Engineer: What surface does this minibinder cover on its target, the methylated-DNA--[protein]-cysteine S-methyltransferase from Roseiflexus?

The target sequence is: MERKRIIRYSVSPSAFGYLLIAATERGICTVALGDNPAALINDLARRFGDTILDQAGGLPGGWMNILLGYLNGERKNLDLPLDVAATPFQQEVWNALRAIPYGTTQTYQQVAQRIGRPDATRAVAQACANNPVALIVPCHRVVRTDGTSGGYRWGIERKRALIAHEAAHIELCAS

The 70-residue starting binder is: MTKEEIVEELYYLAEEDDEEFMKVFKKYFPELFEAIKEEVKSYYEGDENDEEFKEPLVMELKNVFYARYR

This is the structural model for those sequences.
Amino acid sequence: MERKRIIRYSVSPSAFGYLLIAATERGICTVALGDNPAALINDLARRFGDTILDQAGGLPGGWMNILLGYLNGERKNLDLPLDVAATPFQQEVWNALRAIPYGTTQTYQQVAQRIGRPDATRAVAQACANNPVALIVPCHRVVRTDGTSGGYRWGIERKRALIAHEAAHIELCAS
Amino acid sequence: MTKEEIVEELYYLAEEDDEEFMKVFKKYFPELFEAIKEEVKSYYEGDENDEEFKEPLVMELKNVFYARYR
């Protein structure tokens, strides 16, 4: 019988609700935002099934502080290791999302074009919706061509707040 | 079928046949299937009866499958 996998996690309040970060020994496997910390933990347990969820051990590398600093506008880049299971198509989309600069947005059509699949706009939107790692894979930066936000796994209002927050902080360049 | 055999079948189907992947997943993990379906419904912009709903559903089923069994 193989030993159970350990998922280390932490939950903290933030400007955008409770932030949950979970990681394996290889990297971050979940980043989620929500209003109910127990619900976030229950969702994590459902996703990983028969695993040990370890809050007491904490997260390595100060990752919670890095993501909280990001949400406060103190940091604009998240180059953190991920351990996320993905289909090849999801990996293509999520890699393209990580290239979208802080404080900017792209449309689902632009992302589809960038990955060489201009006919796959709706599939790109679904891959964005299925993203398990908020912020690090910045699906909040992808919007519809008509200017409406589109959906967001962690709530449309939170997506709008994140977009507005980033836009405000890119304009804080020293003069 | 043993759990190991089911997992092997799902690995094969995940690459080959989305419809059969969903059928086998639902057959052997019915409660998990319904929980994932309800989660996808919560962020899907549309009606779960839309043919298009199958795309985000099968993607999330695969994500959870890979998260649990890789």

Analyst: It covers a patch of helices and loops rich in arginine, including the target's Arg46, Arg47, Arg122, Arg144 and Arg153. Among these lie uncharged residues such as Phe48, Gln90, Gln126, Ala129 and Asn130. The binder meets them with helices 3 and 4 and the loop between. The structures are computed rather than measured, as is every verdict on whether binding rises, falls or holds.

Engineer: What happens on mutating the binder's asparagine 63 to tyrosine, in helix 4?

Analyst: The variant is predicted to bind worse than the start, which remains the current lead. Asn63 hydrogen-bonds to the target's Gln90, while the tyrosine variant cannot be placed reliably. A rigid aromatic ring may fit poorly here.

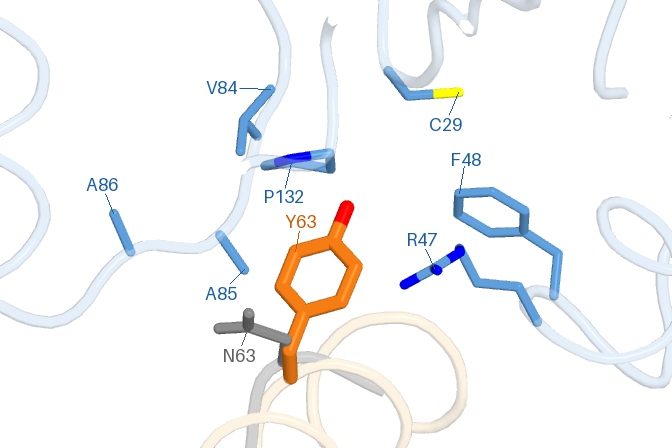
Asparagine 63 to tyrosine, with the old side chain gray, the new one orange and target residues, including Arg47, Phe48 and Pro132, blue. These views use one predicted model apiece and draw its polar contacts as dashes; only those that persist from model to model count as bonds in the text.

Engineer: And proline 56 to isoleucine, in the same helix?

Analyst: Computed binding goes up, making this the current lead. Pro56 rests against the target's Gln126; Ile56 also reaches Ala129, and its backbone hydrogen-bonds to Asn130. Better packing and a more regular helix may outweigh the losses elsewhere: hydrogen bonds from binder Tyr43 to target Asn130 and from binder Glu45 to the target's Gly151 backbone, and the salt bridge from binder Glu52 to target Arg122.

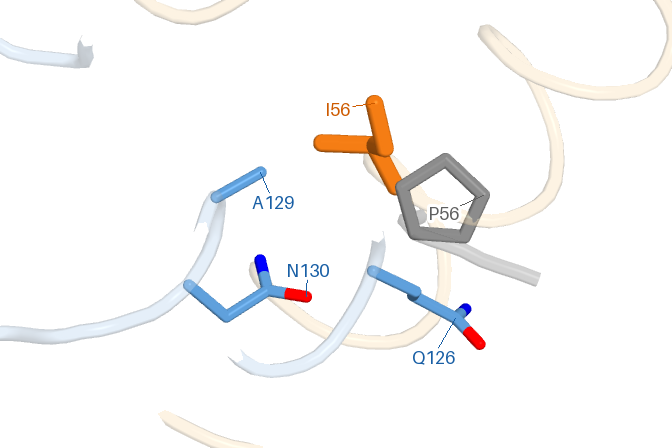
Proline 56 to isoleucine, beside the target's Gln126, Ala129 and Asn130.

Engineer: How does glutamate 60 to arginine fare, a turn further along?

Analyst: It ranks far lower than the current lead. Glu60 forms salt bridges with the target's Arg47 and Arg153 and a hydrogen bond with Asn130. The variant has no dependable pose, but a positive charge between those arginines would probably turn attraction into repulsion.

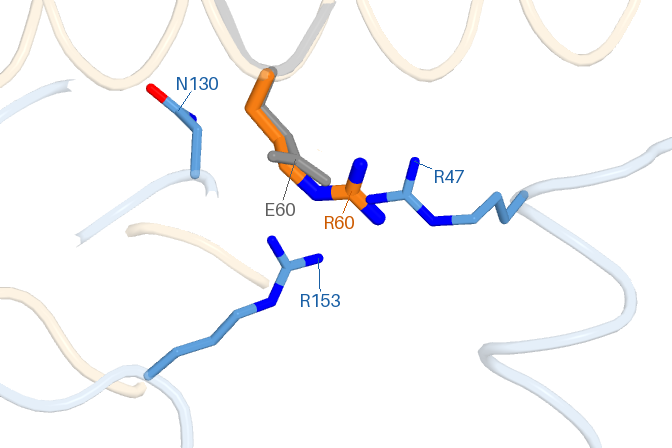
Glutamate 60 to arginine, overlaid on the earlier design's pose, with the target's Arg47, Asn130 and Arg153.

Engineer: What about tyrosine 43 to phenylalanine, in helix 3?

Analyst: This variant is predicted to bind better and becomes the current lead. Either ring lies against the target's Arg153, so the contacts do not explain the gain. With Tyr43's hydrogen bond already gone, shedding its hydroxyl may make the ring easier to bury.

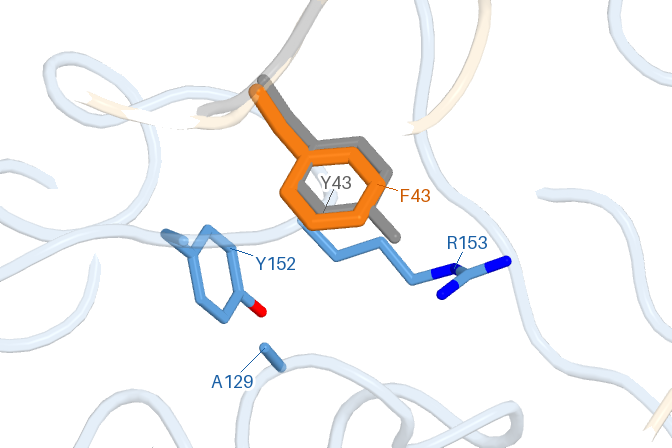
Tyrosine 43 to phenylalanine, near the target's Ala129, Tyr152 and Arg153.

Engineer: Earlier in that helix, what does leucine 32 to methionine do?

Analyst: Computed binding goes down sharply, so leucine stays. Leu32 leans on the target's Arg46, whereas Met32 finds no lasting contact. The branched leucine may hold against the arginine's hydrocarbon stem more steadily than flexible methionine can.

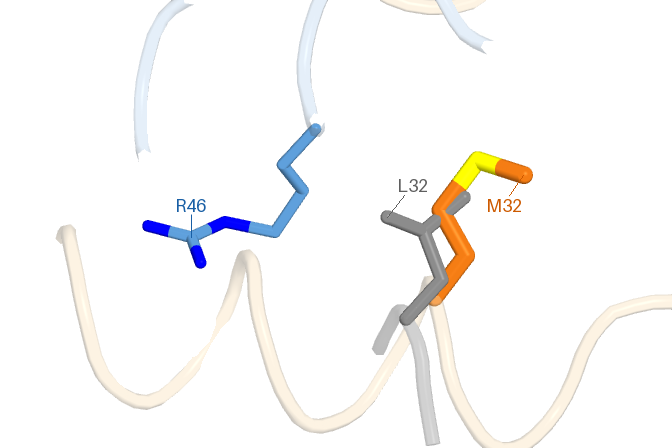
Leucine 32 to methionine, with the target's Arg46.

Engineer: Back in helix 4, how about alanine 67 to threonine?

Analyst: It ranks about level with the current lead and is not kept. Both residues touch the target's Phe48 and hydrogen-bond to Arg5 through the binder's backbone, which needs no particular side chain. Threonine adds contact with target Arg47, to no evident benefit.

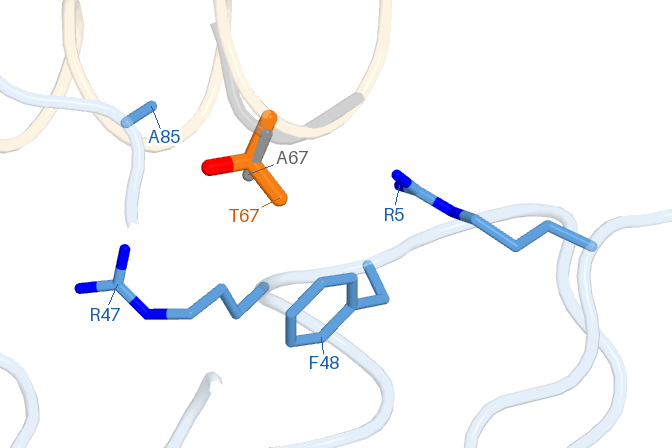
Alanine 67 to threonine, among the target's Arg5, Arg47, Phe48 and Ala85.

Engineer: Suppose that helix takes methionine 59 to glutamine together with arginine 68 to alanine?

Analyst: The variant is predicted to bind far worse, and neither mutation carries forward. Met59 sits against the target's Thr87 and Gln90, while Gln59 meets Gln90 and Asn130. Binder Arg68 hydrogen-bonds to the target's Arg46 backbone and lies along Phe48 and Gly49; Ala68 only grazes Arg47 and Asp50. Losing the arginine's reach is a plausible cause, but the two effects cannot be separated.

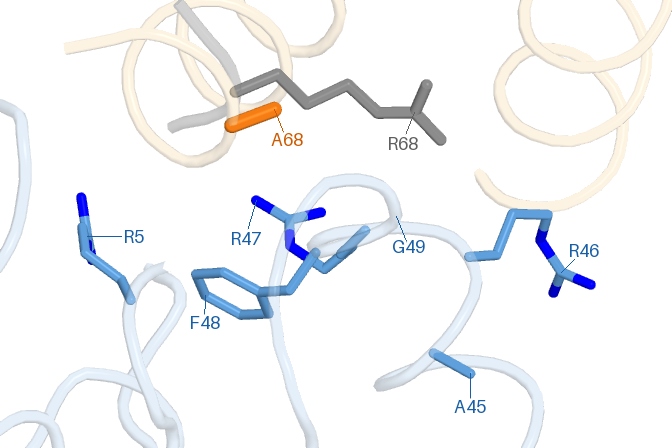
Arginine 68 to alanine, with target residues including Arg46, Phe48 and Gly49.

Engineer: What of glutamate 8 to lysine, in helix 1, paired with methionine 59 to aspartate?

Analyst: That pair ranks higher and gives a new current lead. Neither Glu8 nor Lys8 makes steady contact with the target, and Asp59 trades methionine's packing for a light touch on the target's Gln90 and Asn130. These contacts leave the gain unexplained, and neither mutation can be credited alone.

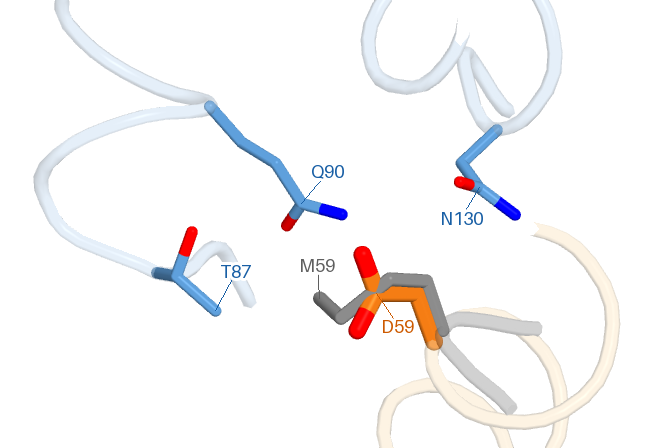
Methionine 59 to aspartate, near the target's Thr87, Gln90 and Asn130.

Engineer: How does phenylalanine 43 to alanine compare?

Analyst: Computed binding drops steeply, so phenylalanine remains. In the current lead its ring covers the target's Ala129 and Arg153, while alanine retains only Arg153. The binder's Ile56 and Glu60 also lose their hydrogen bonds to target Asn130, suggesting that the ring braces the neighbouring interface.

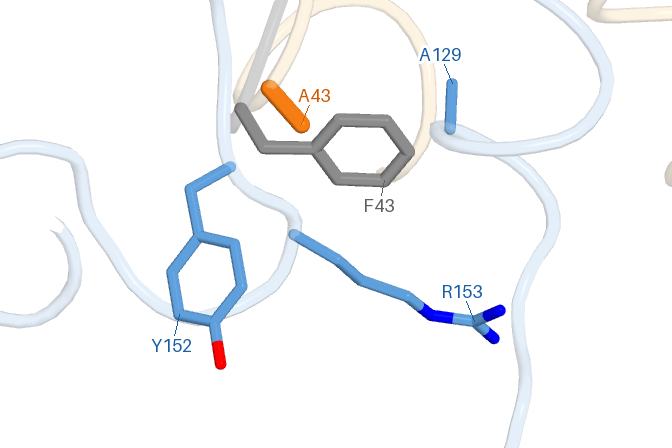
Phenylalanine 43 to alanine, beside the target's Ala129, Tyr152 and Arg153.

Engineer: And glutamate 39 to tryptophan, one turn back in helix 3?

Analyst: It ranks far below the current lead. Glu39 forms salt bridges with the target's Arg46 and Arg153, despite the like charge of nearby target Asp43. No trustworthy pose emerges with tryptophan, which cannot form those bridges and may also be too bulky.

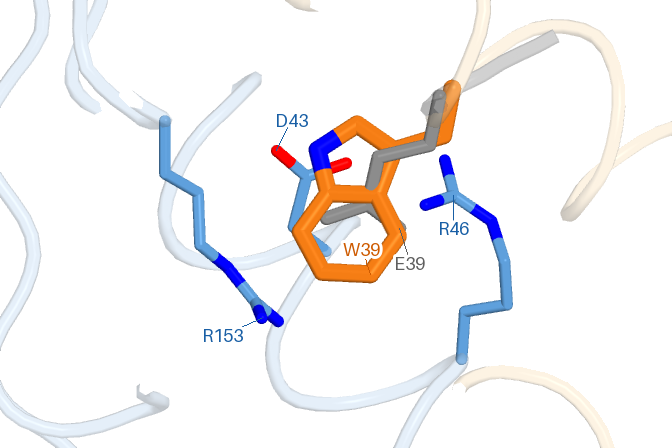
Glutamate 39 to tryptophan, with the target's Asp43, Arg46 and Arg153.

Engineer: What comes of isoleucine 56 to asparagine?

Analyst: Predicted binding is much worse, and isoleucine stays. Ile56 packs against the target's Gln126 and Ala129, with a backbone hydrogen bond to Asn130; Asn56 merely brushes them. Binder Glu45 also loses its salt bridge to target Arg144. The side chains are similar in size, so hydrophobic character and shape probably matter here.

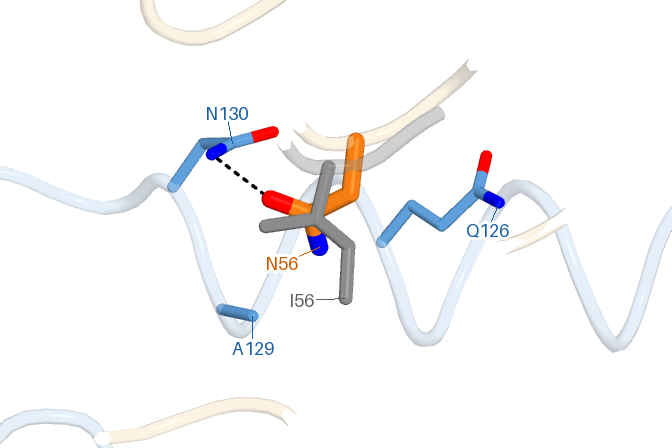
Isoleucine 56 to asparagine, near the target's Gln126, Ala129 and Asn130.

Engineer: And isoleucine 56 to proline, restoring the starting residue?

Analyst: That ranks far lower than the current lead too. Ile56's fit against the target gives way to an uncertain pose, so the new contacts are unknown. Proline lacks a backbone amide hydrogen and can distort a helix, which would agree with the earlier gain on replacing it.

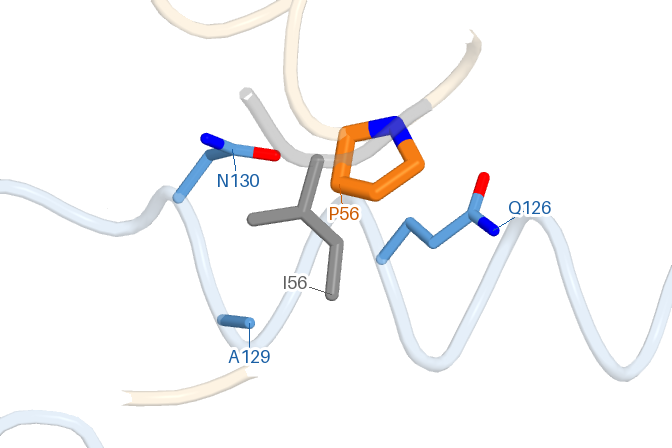
Isoleucine 56 to proline, with the target's Gln126, Ala129 and Asn130.

Engineer: What does asparagine 63 to methionine give?

Analyst: Computed binding rises, and this becomes the current lead. By now Asn63 only skims the target's Arg47, Ala85, Gln90 and Asn130, whereas Met63 settles against Trp94, Asn130 and Pro132. A flexible, nonpolar chain seems to suit the tryptophan and proline rings, perhaps bending into a space that tyrosine cannot use.

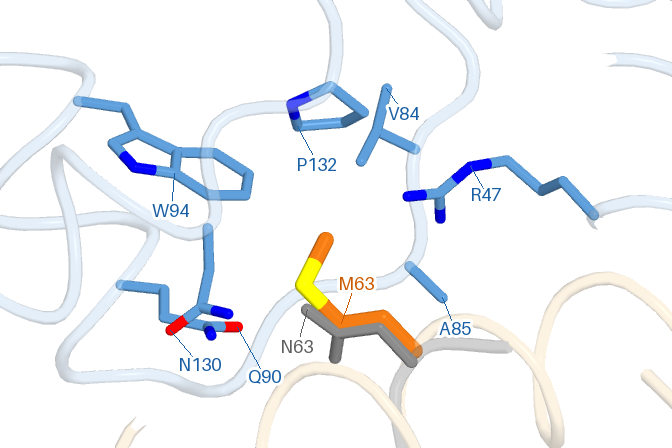
Asparagine 63 to methionine, among target residues including Gln90, Trp94, Asn130 and Pro132.

Engineer: How about alanine 67 to asparagine?

Analyst: Predicted binding is essentially unchanged, so alanine stays. Asn67 keeps the backbone hydrogen bond to the target's Arg5 and the contact with Phe48, but loses Arg47. Elsewhere, binder Glu39 gains a salt bridge to target Arg47, and binder Glu52 meets target Gln126. As with threonine, added contacts need not lift the ranking.

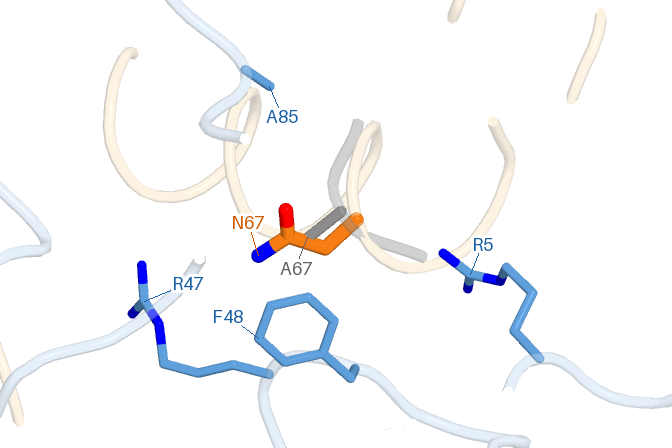
Alanine 67 to asparagine, beside the target's Arg5, Arg47, Phe48 and Ala85.

Engineer: And alanine 35 to aspartate, in helix 3?

Analyst: It ranks about the same, leaving the current lead in place. Both residues rest against the target's Arg46. Aspartate forms no salt bridge with it, which may be why the opposite charge brings no gain.

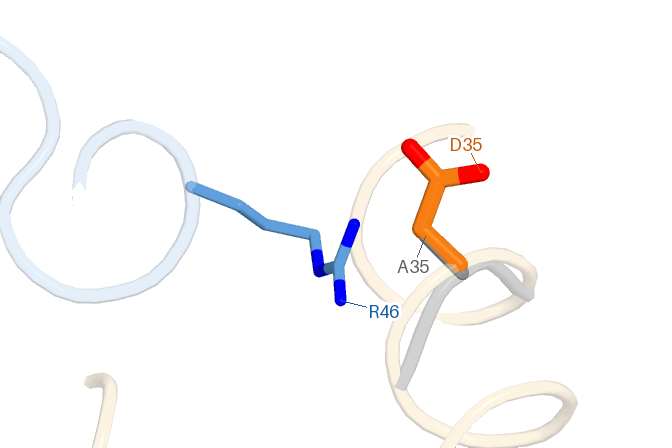
Alanine 35 to aspartate, with the target's Arg46.

Engineer: Which design ranks highest overall?

Analyst: The one combining glutamate 8 to lysine, tyrosine 43 to phenylalanine, proline 56 to isoleucine, methionine 59 to aspartate and asparagine 63 to methionine. It is predicted to bind far better than the start, with a confidently modelled interface.

Its sequence is: MTKEEIVKELYYLAEEDDEEFMKVFKKYFPELFEAIKEEVKSFYEGDENDEEFKEILVDELKMVFYARYR

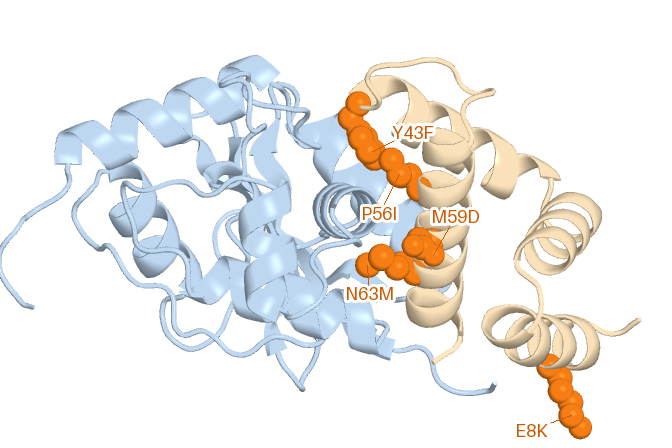
The whole final complex, with the target pale blue, the binder pale orange and side chains that differ from the start as orange spheres.

Engineer: So what does this target want from a binder?

Analyst: The predictions favor acidic side chains placed to pair with its arginines, notably binder Glu39 with target Arg46 and Arg153, and binder Glu60 with target Arg47 and Arg153. In the final model, the binder's Glu45 and Glu55 extend that pattern to target Arg144 and Arg122.

They also favor well-fitted nonpolar side chains on the binder: Phe43 against the target's Ala129 and Arg153, Ile56 against Gln126 and Ala129, Met63 against Trp94 and Pro132, and Leu32 against Arg46. Binder Arg68 looks worth keeping, though its effect is not isolated, while positions 35 and 67 tolerate the small polar replacements tried.

The predictions argue against a positive charge at binder position 60, bulky aromatics at 39 or 63, alanine at 43, methionine at 32, and proline or asparagine at 56.